A tryptophan on a helix marks this site on a winged helix-turn-helix transcriptional regulator from a Geodermatophilaceae bacterium. The binder is a nanobody, numbered sequentially along its chain. All structures and binding outcomes here are computed, and none comes from an experiment.

Target: MRRPIGWWLKHLDGLLDLGFEATLGVQDVSRRQWQILNGLSEGTPPSELLASLTVFEESGGVHEALASLVERGWLHSGHRMDRNIGTAPADASDAPPIDATGTSRGETSETPLVELTNEGRRQHARIAEEIRAMRTSVTEGLSADDYRAVVTGLARMAENLERRLARSSR

Starting nanobody: QVQLVESGGGLVQAGGSLRLSCAASGFIYGIEYLAWYRQAPGKEREWVAAIRYRSGETKYADSVKGRFTISRDNAKNTVYLQMNSLKPEDTAVYYCYVNAFNLYWGQGTQVTVSA

Predicted starting complex, target first:
């Protein structure tokens, strides 16, 4: 018996999520670790990036992901931090002291909490390519015309439902 | 490539209302939540409101609770920010944000609240 389109839409959506998670899992990288790597690679300021990852979650998971990335050598743990997202200074036993003069800048610029290492940048690029390859495999066996037809059909069905829903909006 | 485009910003008097919209051009996998951030001149970008993609659970910064409402239209994959009782301190560039496998930021839309 053929399955209806709604079943396929839900099934494919779930499989895409699993495919991304499995790709990260083969690399022994958690979702939070990946988001940190990718956000830093895109130039997001570290404090802003880390705060964005705790909107719905306790900061413990983000802290653990950071610690793991530092331990792997993919991030530098920065200076003794003036602020640490959601935690007291943990294990910064050898954090360099603030020099007696202060950093000579005197500016209130954010001091980076963490930075990508050269190894971290290489690993980010490699994992990004694995993710891209997984996405590309999803359309294996589809011609460009087949793919376009699928996208066009889905868009038309969505538009039809949007019109129907707008007529009943009251 | 994914782009997030905000719209609905503008100039409004204190006490007024605006509704911001954010639409994605491109495909975003693994969305956990959508959010609005804002950046006032000379300040860091700050979180304003968020909505979980699947459950619809919302959260708000204390400075906007009761005045702002985040919502989404799943059929259009669009997120909105209804801003009521606007104050001059709400003046900022407002950014759409999508937390997914990758993290995406919009280009921003200016909101100016005159006294």

Each variant is built from and compared with the reference, the best design so far. Substitutions are always in the binder.

## Position 97

Problem: What happens on changing tyrosine 97 to glutamine in CDR3?

Solution: Predicted binding is about the same, so the reference stays. Tyr97 hydrogen-bonds to and rests against target Ser52, which glutamine only grazes. Binder Phe27 gains contact with target Leu16, possibly compensating.

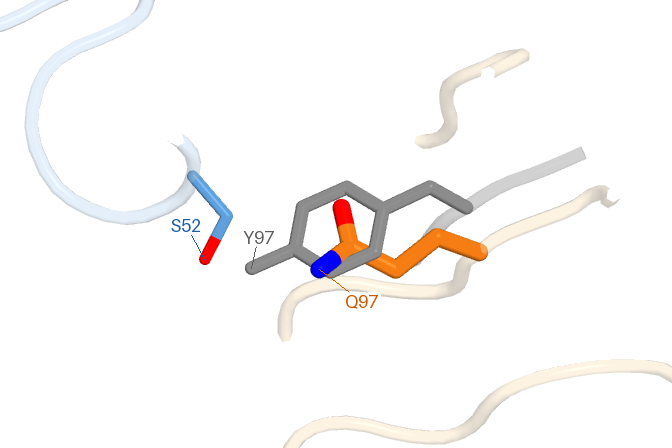
Tyrosine 97 (gray) to glutamine (orange), beside target Ser52 (blue). Each close-up shows one of several predicted models, with close polar atoms joined by dashes; the text counts only contacts that most of the models share.

## Positions 29, 52 and 102

Problem: What about tyrosine 29 to phenylalanine, arginine 52 to lysine and asparagine 102 to aspartate, one in each CDR?

Solution: The set is expected to make little difference and is dropped. Phe29 keeps target Leu16 and Phe20 but loses Arg135, while Lys52 still meets target Phe56. Asp102 retains the hydrogen bond to target Trp34, trading Asn38 for a salt bridge with Arg135.

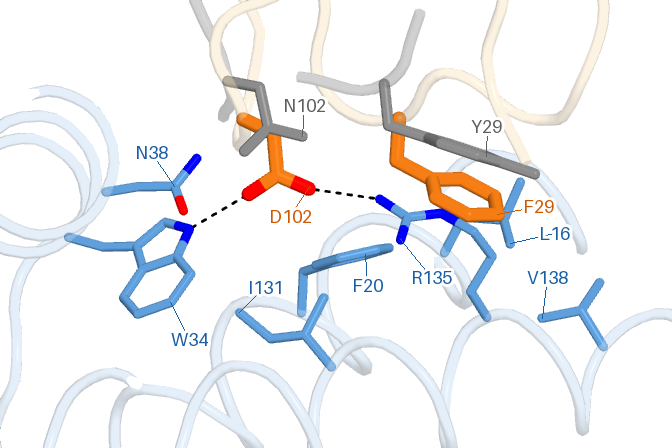
Tyrosine 29 to phenylalanine and asparagine 102 to aspartate, with target Phe20, Trp34 and Arg135.

## Positions 29, 102 and 103

Problem: How does tyrosine 29 to phenylalanine fare with asparagine 102 to glycine and leucine 103 to lysine?

Solution: This variant is predicted to bind far worse and is discarded. Originally, Asn102 hydrogen-bonds to target Trp34 and Asn38, and Leu103 lies against target Gln35. The variant cannot be placed reliably, so its contacts offer no explanation.

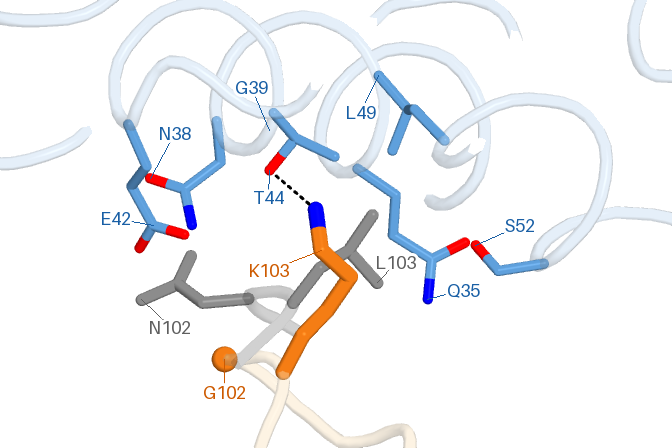
Leucine 103 to lysine and asparagine 102 to glycine, near target Gln35 and Asn38.

## Positions 59, 99 and 101

Problem: What follows from lysine 59 to glutamate in CDR2, plus asparagine 99 to threonine and phenylalanine 101 to tryptophan in CDR3?

Solution: Modelled binding holds level, and the reference stands. Trp101 adds a hydrogen bond to target Asp17, but positions 59 and 99 lose theirs to the target's Val55 backbone and Gln35. Gains and losses may cancel.

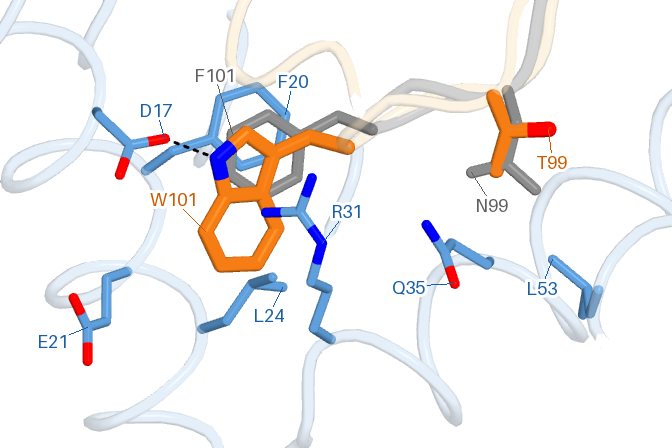
Phenylalanine 101 to tryptophan and asparagine 99 to threonine, with target Asp17, Phe20 and Gln35.

## Position 99

Problem: What does asparagine 99 to tyrosine do?

Solution: It is predicted to be neutral and is not kept. Tyrosine preserves the hydrogen bond to target Gln35 and also reaches Arg32 and Leu53, while binder Glu32 stops packing against target Arg31. Extra contacts need not mean a net gain.

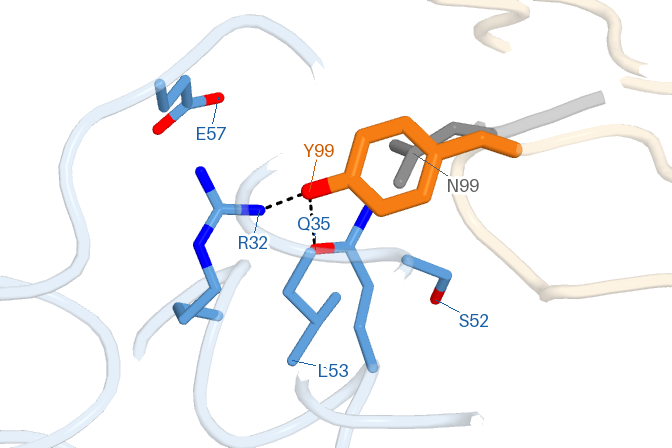
Asparagine 99 to tyrosine, with target Arg32, Gln35 and Leu53.

## Position 101

Problem: How does phenylalanine 101 to tryptophan fare alone?

Solution: It is expected to help, and this variant becomes the reference. Both rings sit against target Phe20, Glu21, Leu24 and Arg31. Tryptophan's ring NH can also donate a hydrogen bond, and the new one to target Asp17 may outweigh a lost backbone bond to Trp34.

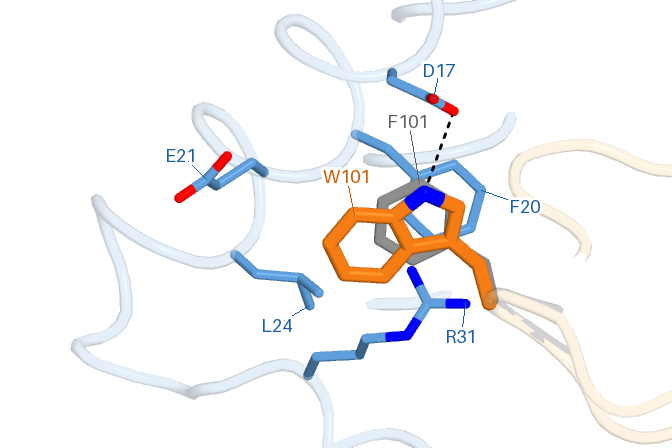
Phenylalanine 101 to tryptophan, among target Asp17, Phe20, Glu21, Leu24 and Arg31.

## Positions 54 and 102

Problem: What comes of arginine 54 to lysine in CDR2 with asparagine 102 to leucine?

Solution: The pair is expected to hurt and is left behind. Lys54 loses arginine's salt bridge to target Asp13. Leu102 touches target Trp34, but its nonpolar side chain cannot reproduce asparagine's hydrogen bond there. Either loss could be responsible.

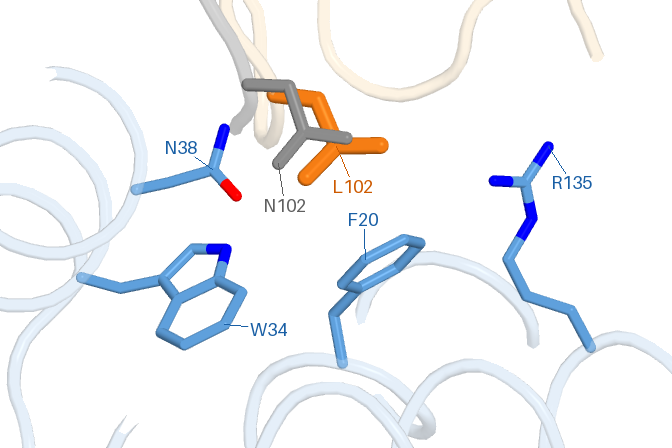
Asparagine 102 to leucine, beside target Trp34 and Asn38.

## Positions 29, 30 and 54

Problem: What if arginine 54 to lysine accompanies tyrosine 29 to lysine and glycine 30 to leucine in CDR1?

Solution: The variant is predicted to bind better, and all three carry forward. Lys29 exchanges packing against target Leu16 and Arg135 for salt bridges to Asp13 and Asp17, perhaps replacing the bridge position 54 loses. Leu30 adds a side chain against target Asp17, Phe20 and Arg31. Binder Trp101 gives up its bond to target Asp17 and meets Trp34 and Ile131. No single substitution can take the credit.

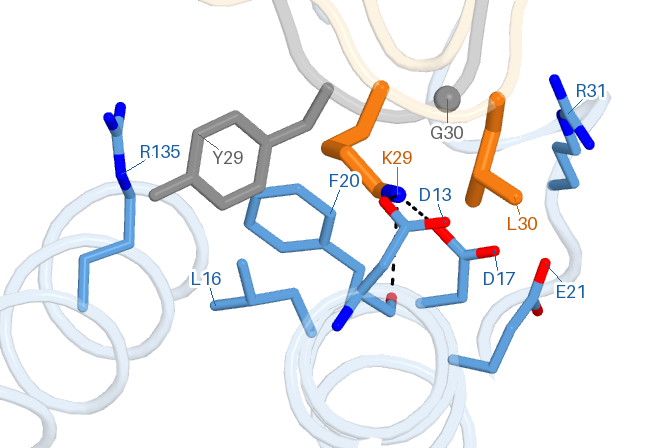
Tyrosine 29 to lysine and glycine 30 to leucine, with target Asp13, Asp17, Phe20 and Arg31.

## Position 102

Problem: What is the effect of asparagine 102 to valine?

Solution: Worse binding is predicted, so asparagine stays. Valine still touches target Asn38 but loses the hydrogen bond to Trp34. As a lone substitution, it suggests that this polar link matters.

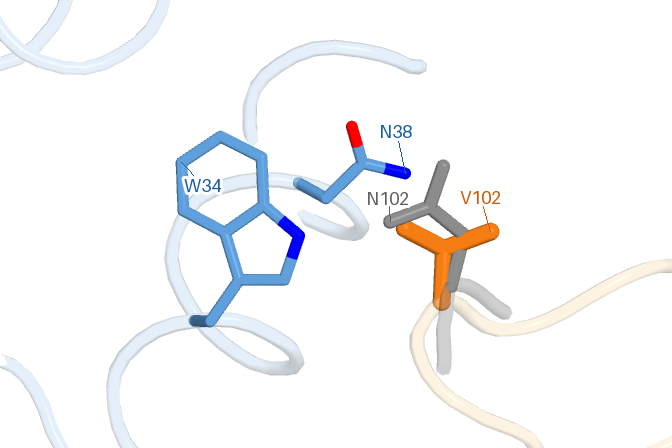
Asparagine 102 to valine, beside target Trp34 and Asn38.

## Positions 30, 51 and 101

Problem: How do leucine 30 to phenylalanine, isoleucine 51 to aspartate and tryptophan 101 to tyrosine fare together?

Solution: They are expected to hurt, and none is kept. Phe30 loses packing against target Arg31, while Tyr101 gains that contact but loses Glu21 and Ile131. Position 51, in CDR2, only brushes target Phe56 either way, though a charge there might disturb the nanobody's fold. The causes cannot be separated.

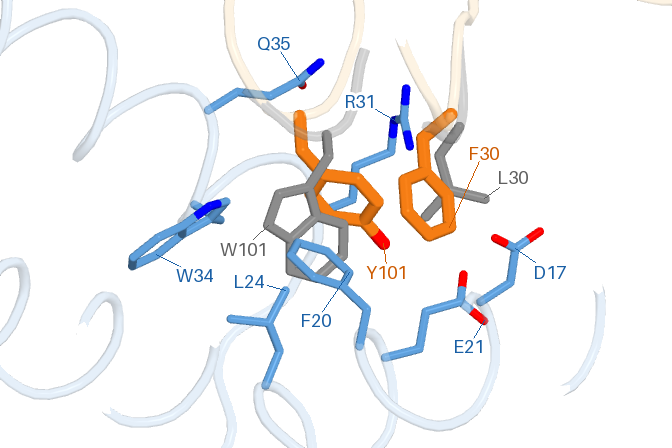
Tryptophan 101 to tyrosine and leucine 30 to phenylalanine, with target Phe20, Arg31 and Trp34.

## Positions 97 and 100

Problem: What about tyrosine 97 to asparagine with alanine 100 to asparagine, both in CDR3?

Solution: Predicted binding is far worse, and the reference holds. Asn97 loses target Ser52, while Asn100 keeps the backbone hydrogen bond to target Gln35. Binder Lys29, Leu30 and Trp101 all lose some packing, suggesting a wider shift.

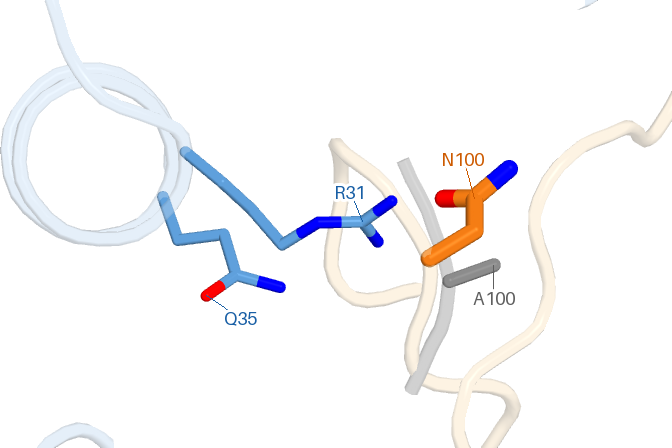
Alanine 100 to asparagine, near target Arg31 and Gln35.

## Position 100

Problem: What does alanine 100 to glycine do?

Solution: Little change is expected, and alanine remains. The hydrogen bond to target Gln35 comes from the binder's backbone and survives removal of the methyl group.

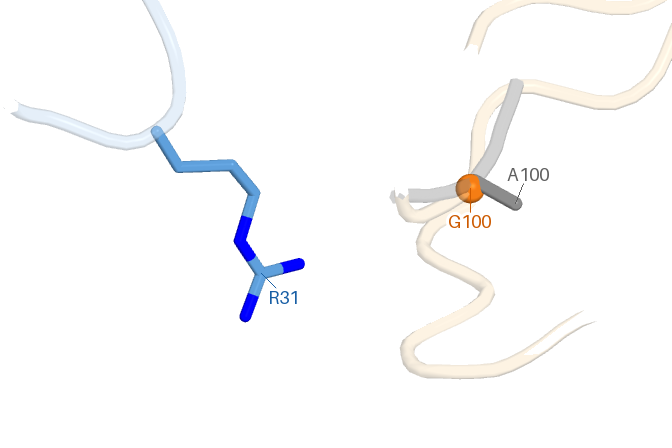
Alanine 100 to glycine, beside target Arg31.

## Position 52

Problem: How does arginine 52 to histidine fare in CDR2?

Solution: It is predicted to bind about as well and is not adopted. Histidine loses a hydrogen bond to the backbone of target Phe56 but still leans on that residue, which may suffice.

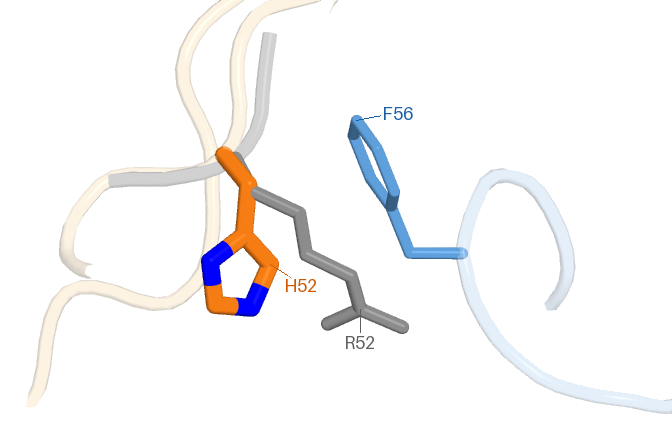
Arginine 52 to histidine, beside target Phe56.

## Position 103

Problem: What follows from leucine 103 to glutamine in CDR3?

Solution: Computed binding is essentially unchanged, so leucine stays. Both touch target Gln35. Glutamine trades nonpolar contact with target Leu53 for a hydrogen bond to the Gln35 backbone, apparently an even exchange.

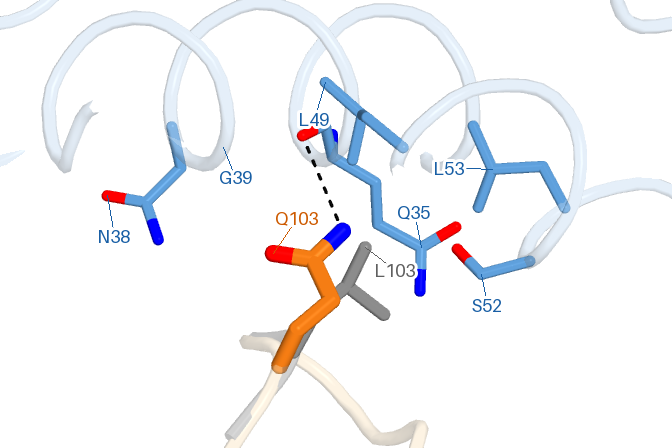
Leucine 103 to glutamine, with target Gln35 and Leu53.

## Positions 33 and 101

Problem: What comes of tyrosine 33 to phenylalanine in CDR1 with tryptophan 101 to phenylalanine?

Solution: The pair is expected to help, giving a new reference. Phe33 loses the hydrogen bond to the target's Ser52 backbone but stays against Val55 and Phe56. Phe101 keeps target Phe20, Leu24, Trp34 and Ile131 while leaving Glu21. Nonpolar rings may suit these hydrophobic neighbours, but the contacts show no clear gain and neither substitution is isolated.

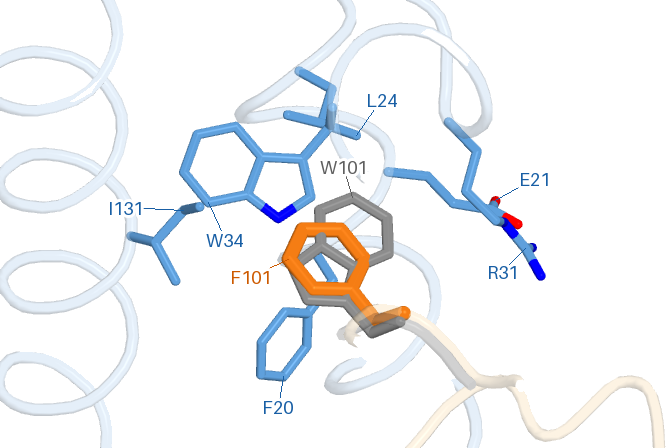
Tryptophan 101 to phenylalanine, among target Phe20, Leu24, Trp34 and Ile131.

## What the target wants

That last variant is the best overall and is predicted to bind far better than the start. It carries tyrosine 29 to lysine, glycine 30 to leucine, tyrosine 33 to phenylalanine and arginine 54 to lysine.

Final nanobody: QVQLVESGGGLVQAGGSLRLSCAASGFIKLIEFLAWYRQAPGKEREWVAAIRYKSGETKYADSVKGRFTISRDNAKNTVYLQMNSLKPEDTAVYYCYVNAFNLYWGQGTQVTVSA

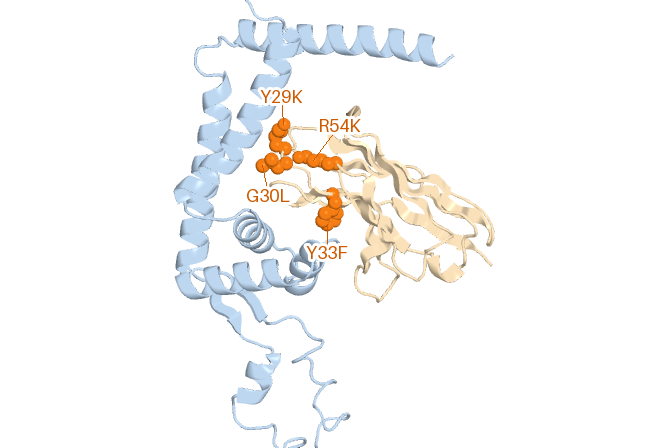
The final complex, with the target pale blue, the binder pale orange and the changed side chains as orange spheres.

The predictions favor an aromatic ring at binder position 101 against target Phe20 and Leu24, with the choice of phenylalanine or tryptophan possibly depending on neighbouring residues. Position 102 appears to need a polar side chain that hydrogen-bonds to target Trp34.

In CDR1, the favored combination is a positive charge at 29 facing target Asp13 and Asp17, leucine at 30 against target Arg31, and phenylalanine at 33 against target Val55 and Phe56. Binder Glu32 and Arg45 supply further salt bridges, though neither is varied.

Binder positions 52, 99 and 103 tolerate some change. The predictions argue against nonpolar side chains at 102 and, less certainly because they come in combinations, against glycine at 102, lysine at 103, aspartate at 51 and asparagines at 97 and 100.